The target, an aldehyde-activating protein from Sinorhizobium: MVMIAGGCLCGAVRYECEGDPDCSLVCYCRDCQRASGSGHVPAMSMPRERVTISGETRSYAAPGGSGKMTVRHFCPTCGSLLFSTPEVIPDFVNIYAGTLDDPSVFKPTWSFFRHSRAPWDRVPDDLPELPVST

The starting binder, a 117-residue nanobody: QVQLAESGGGLVQPGGSLRLSCSASGGTFRSKVMGWYRQAPGKQRELVASIFLFLDIITNYADSVKGRFTISRDNVEKRVYLEMNNLKPEDTAVYYCNARIGRDQYWGQGTQVTVSS

Structure prediction before any mutation:
Amino acid sequence: MVMIAGGCLCGAVRYECEGDPDCSLVCYCRDCQRASGSGHVPAMSMPRERVTISGETRSYAAPGGSGKMTVRHFCPTCGSLLFSTPEVIPDFVNIYAGTLDDPSVFKPTWSFFRHSRAPWDRVPDDLPELPVST
Amino acid sequence: QVQLAESGGGLVQPGGSLRLSCSASGGTFRSKVMGWYRQAPGKQRELVASIFLFLDIITNYADSVKGRFTISRDNVEKRVYLEMNNLKPEDTAVYYCNARIGRDQYWGQGTQVTVSS
């Protein structure tokens, strides 16, 4: 059984994940940029039943493009943005890879919203964008 | 291994409707990226619609089908659907279900849709 762990900067909030993520992506959308203060958000999706969270978080809910809410969770003590829980897939938790104890376990396969990328940000050469029509 | 099975194709008159269904087996319904492609005789396979579940639901459609086709996903039944309304002769093609898992793509065998009077 693979165990993946992480937490906030101050250590007050911790999580443990059983097994590999269902998918791992790098998102360049404007909401992710504003929420993180970075040019992109690397995130991995885990079934909620495989995630155990210790400590208290606070959250902020905002509508996504579908009109459904995405809830982003952060440590109230240190402000670290840790994970999100989107309404459209309530059985999943999106772990923000910058909070992993071992960052090398994060292996992204796709990029997302590359057209929203800041001019100073870059996309790895080997990270394809999700295909779209047109 | 993941196997995809399409159903719901057939012969329909212009202006008619069909609902295509795709079920996933052999690797379970873990893909967050699924879609429908079509290939008409003598043409390249083209994306018709895609659905992605990660931070939000995101759907994409070819310009030629926007407003007429709707992609949806049922996580309980482990199926992806394509609701096709106001069908036109140019929609005639073999329709394929696609799933992306990691960097790999998986395809079904296809289902024929024929729009003819």

The site ran across a set of target strands carrying L25, A43, T70 and N94, with acidic D22 at one edge. Around them lay the target's G65–S66 and V88–I89 loops and a largely hydrophobic stretch from W110 to the C-terminus. The nanobody approached mainly through CDR2. Numbering is sequential along each chain and follows no antibody scheme. All structures and outcomes came from a model's assessment of the predicted interface, and none was measured.

With V33P+T59F engineered into the starting binder, the target was predicted to find it a tighter partner. In CDR1, proline kept valine's contact with target L130. In CDR2, T59 had made no lasting contact, whereas F59 formed a main-chain hydrogen bond with target S133. That bond did not involve the ring, so the benefit may have come from backbone positioning, though neither substitution was tested alone. Binder S31 also gained a hydrogen bond to target D22. This mutant became the current lead.

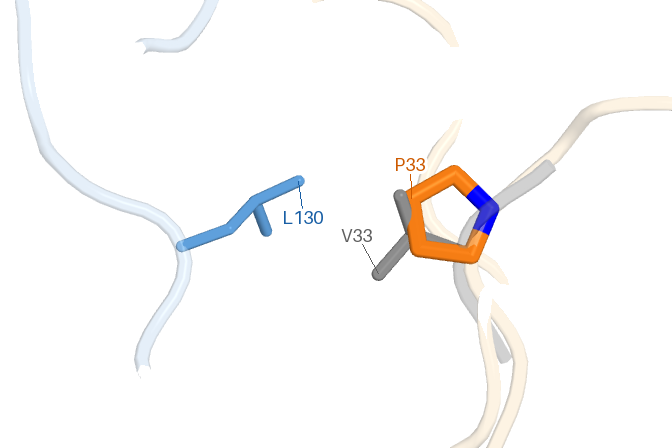
V33P beside target L130, with the old side chain gray, the new one orange and target residues blue. Throughout, dashed lines are the polar contacts of just the one model drawn; the text follows the consensus of the predictions, so the two can differ.

The model said F52I+F54E+R100D greatly weakened the interface, and it could no longer place the binder reliably. In the lead, the CDR2 rings F52 and F54 had covered a patch including target C23, L25, A43 and F112, while R100 in CDR3 lay against target W110. Removing both rings and putting a carboxylate on that greasy surface was probably costly. The lead was kept.

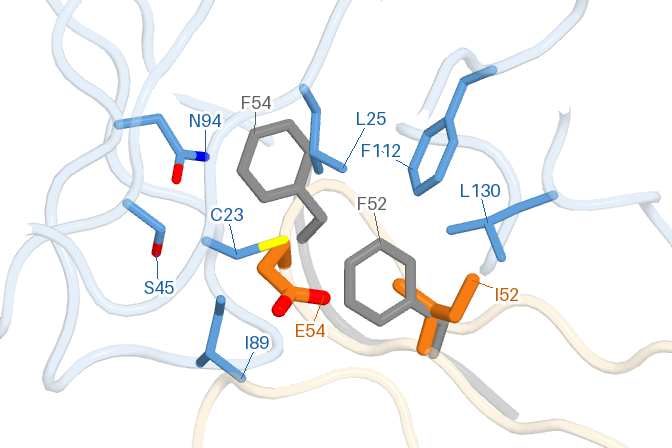
F54E and F52I with target C23, L25, N94, F112 and L130.

The T28S+R30L mutant showed essentially unchanged predicted binding and was not adopted. In CDR1, S28 hydrogen-bonded to target D22, which threonine had only grazed, and L30 rested on target F92 much as arginine had.

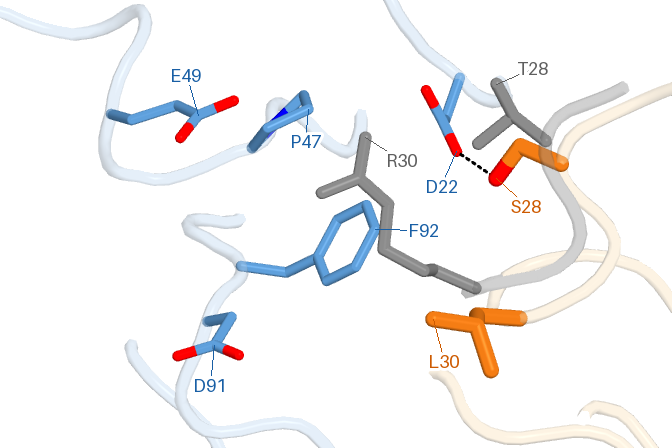
R30L and T28S with target D22, P47, E49, D91 and F92.

Built from the current lead, R30A+L55N+R103Y was computed to be the stronger binder. Binder L55 had leaned on target C27 and N94. Asparagine kept the backbone bond to target T70 and added hydrogen bonds to S84 and N94, suggesting that an amide suited this partly polar spot. In CDR1, position 30 moved from target F92 to I89. In CDR3, Y103 stayed against target T109 but bonded to the backbone of P108 instead of D126. All three substitutions were carried forward, their separate shares unknown.

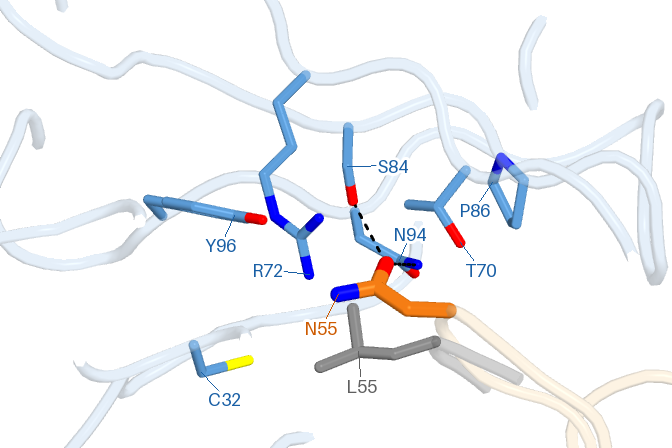
L55N among target T70, R72, S84, P86, N94 and Y96.

Given S31L+Y103P, the binder was expected to be about as good a partner as before. L31 exchanged serine's hydrogen bond to target D22 for broader packing that reached C23 and S45, while P103 let go of target P108 and T109. A gain in CDR1 may have offset a loss in CDR3, or neither mattered much. The lead stood.

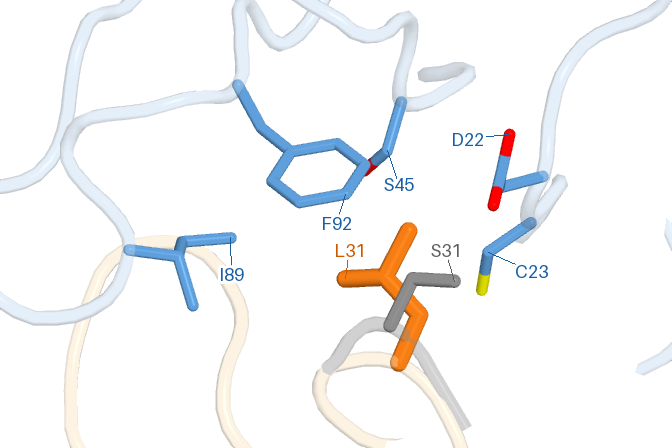
S31L with target D22, C23, S45, I89 and F92.

According to the model, S31W+N55Y+Y103G weakened the interface severely. W31 found no stable contact to replace serine's with target D22 and F92. Y55 reached target C27 and C32 but gave up the bonds to S84 and N94, and G103 merely brushed target T109. The loss of hydrogen bonds in all three CDRs plausibly explained the drop, and the mutant was discarded.

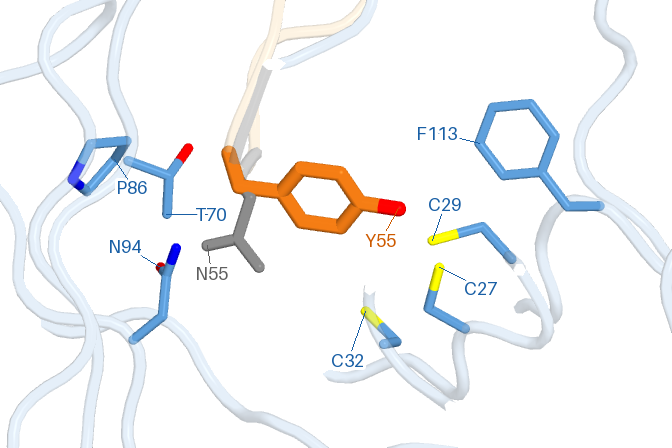
N55Y with target C27, C32, T70 and N94.

The T28S+I58V mutant showed better predicted binding and became the current lead. S28 turned simple contact with target D22 into a hydrogen bond. In CDR2, the smaller V58 touched target F112, F113 and V132, just as isoleucine had. T28S had brought no net gain alongside R30L, so valine may have fitted more comfortably, but its unchanged contacts could not confirm that.

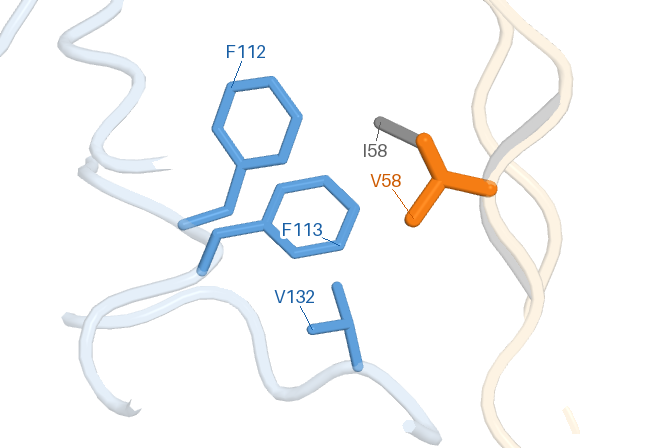
I58V against target F112, F113 and V132.

Made from that lead, K32Q+S50G+L53P was the weaker binder in the prediction and was set aside. K32 in CDR1 had held target D22 through a salt bridge and a hydrogen bond to its backbone, and neutral glutamine kept neither. Binder position 50 had no persistent target contact either way, and P53 still met target I89, but neighbouring F52 slipped off target C23 and L25. Either the lost charge or a reshaped CDR2 could have been responsible.

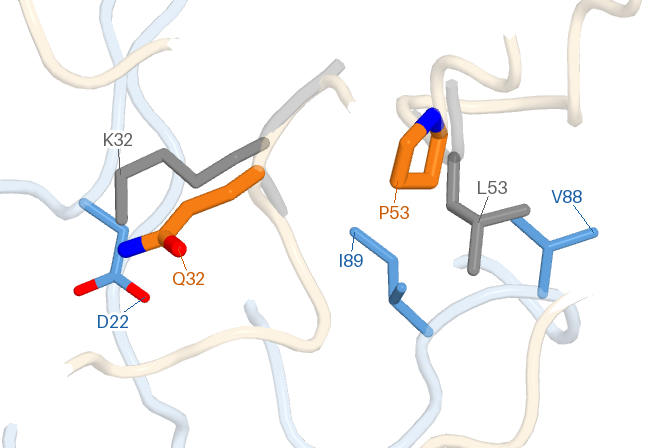
L53P and K32Q with target D22, V88 and I89.

With P33V+N55L+V58I, which restored three starting residues, the target was predicted to find a much looser partner. V33 touched target L130 but no longer W110, which proline had by then picked up. L55 traded the hydrogen bonds to target S84 and N94 for contact with C27, while I58 kept valine's neighbours. The missing polar bonds were the most obvious suspect, though not an isolated one. The lead was retained.

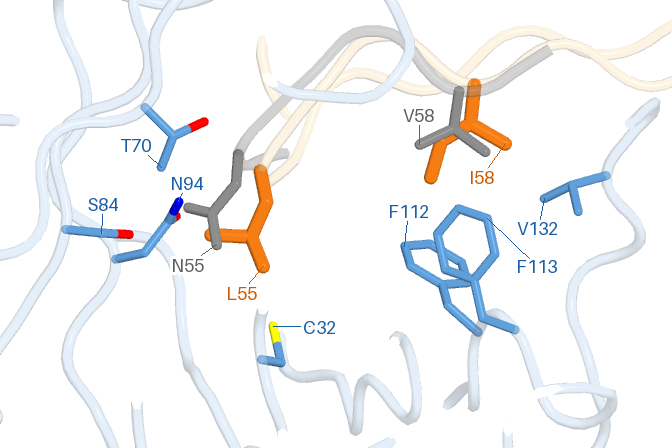
N55L and V58I with target T70, S84, N94, F112, F113 and V132.

The model indicated that P33T+I57F sharply weakened the interface. T33 lost proline's hold on target W110 and L130, while the bulkier F57 in CDR2 kept target V88 and added S66. The whole binder shifted, and its S28 and S31 lost their bonds to target D22. Either substitution might have caused the shift, and neither was kept.

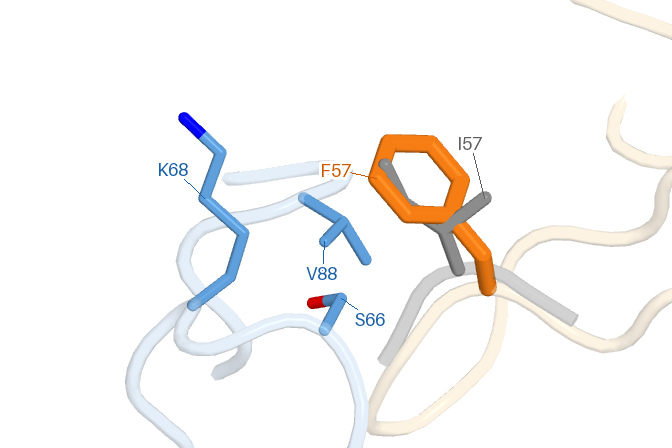
I57F beside target S66, K68 and V88.

The K32M+N55F+F59T mutant showed poorer computed binding, leaving the lead in place. Uncharged M32 released target D22, as glutamine had. F55 packed widely, against target C27, C32, A43, N94 and F112, but a phenyl ring could not reproduce the amide's hydrogen bonds. T59 retained the main-chain bond to target S133. The extra packing apparently did not repay the polar losses.

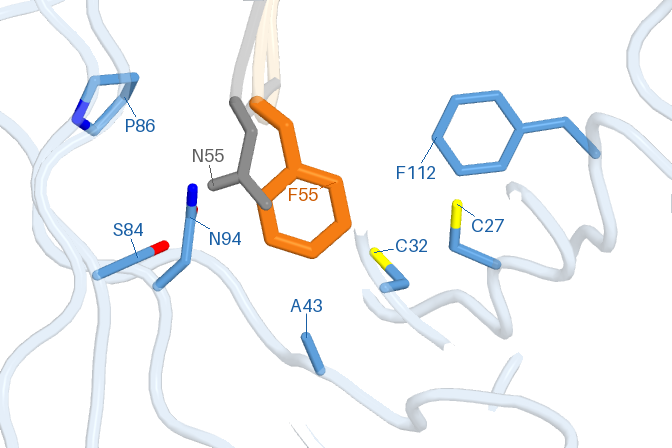
N55F among target C27, C32, A43, S84, N94 and F112.

Derived from the same lead, F59T+Y103R was modelled as the weaker binder and was dropped. This time T59 lost the bond to target S133, and framework residue N60 lost its bond to the backbone of target P131. R103 stayed on target T109 and bonded to the D126 backbone in place of P108. Threonine at 59 had now both made and missed the S133 bond, so phenylalanine at most seemed to encourage that pairing.

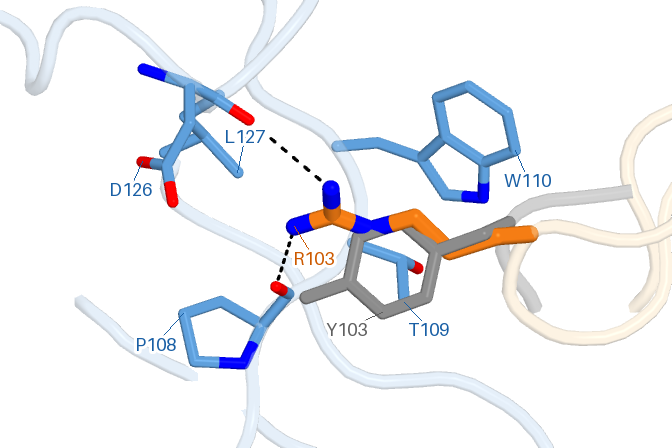
Y103R with target P108, T109, W110, D126 and L127.

Once S31Y+F52M+Y103Q was introduced, the binder was expected to be a far looser partner. F52 had spanned target C23, L25, W110, F112 and L130, whereas methionine reached only L130, suggesting that a flexible chain could not replace the broad ring. Y31 gave up target D22 for wider packing and a bond to N94, and Q103 kept target T109 without the P108 bond. The lead did not change.

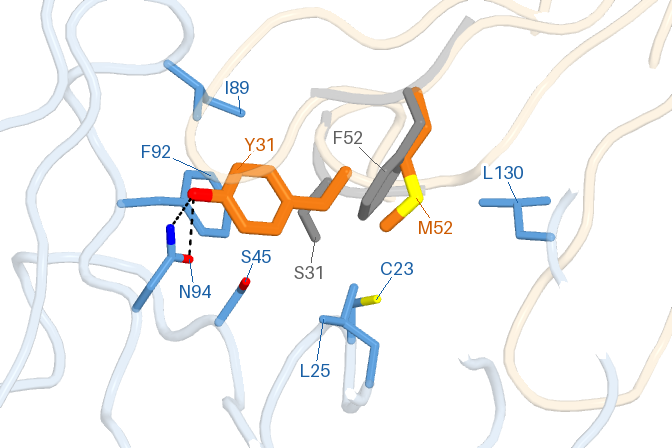
S31Y and F52M with target C23, L25, S45, F92, N94 and L130.

In the model, S28G+S31G weakened the interface. Both CDR1 serines had hydrogen-bonded to target D22, and the glycines made only glancing contact. The missing hydroxyls, perhaps with a floppier loop, were the likely cause, and the serines stayed.

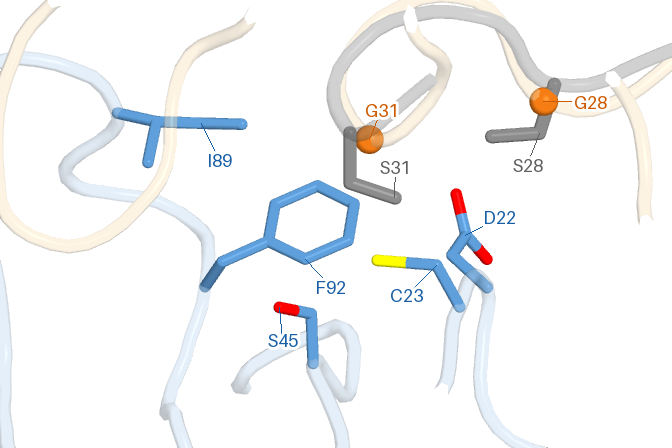
S31G and S28G with target D22, C23, I89 and F92.

The A30L+D56G mutant showed much poorer predicted binding and was not taken forward. D56 in CDR2 had nestled against target G64 and S66, bonding to the backbone of G65 and S66 and to the S66 hydroxyl, a natural setting for a carboxylate. Glycine lost all of this. L30 kept target F92 but left I89. Since leucine at 30 had been tolerated in an earlier mutant, D56G was the likelier cause.

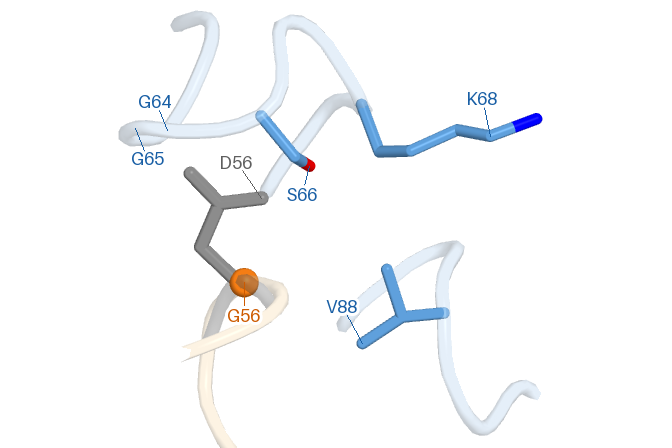
D56G with target G64, G65, S66, K68 and V88.

The best design overall was therefore the lead carrying T28S+R30A+V33P+L55N+I58V+T59F+R103Y. It was predicted to bind far better than the start, although confidence in its modelled interface was only moderate.

Its sequence: QVQLAESGGGLVQPGGSLRLSCSASGGSFASKPMGWYRQAPGKQRELVASIFLFNDIVFNYADSVKGRFTISRDNVEKRVYLEMNNLKPEDTAVYYCNARIGYDQYWGQGTQVTVSS

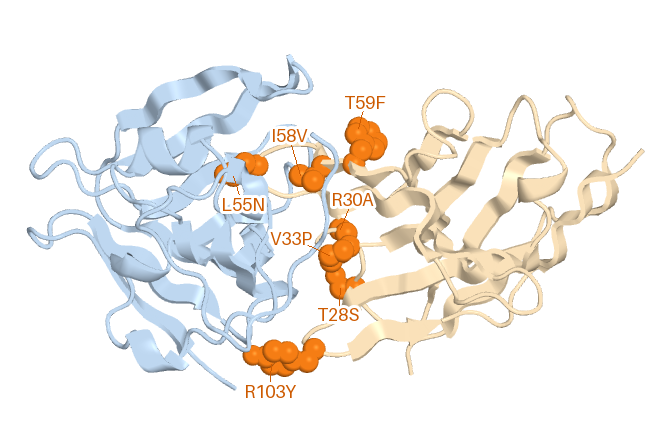
The final complex, with the target pale blue, the binder pale orange and side chains that differ from the start as orange spheres.

With the caveat that substitutions always came in groups, the predictions favored a CDR2 combining hydrophobic cover with well-placed polar groups. That meant aromatic rings at binder 52 and 54 over target L25 and F112, asparagine at 55 for target S84 and N94, and aspartate at 56 for the target's G65–S66 loop. Aliphatic residues at binder 57 and 58 suited target V88 and F112/F113, while binder 59 to 61 hydrogen-bonded along the target's C-terminal tail. In CDR1, the predictions favored serines at 28 and 31 and lysine at 32 around target D22, with alanine at 30, and proline at 33 against target W110 and L130. Tyrosine at binder 103 looked useful but not indispensable. The changes to avoid were removing the central rings, putting a hydrophobic or aromatic side chain at 55 or a large ring at 31, neutralizing 32, and cutting hydrogen-bonding side chains back to glycine.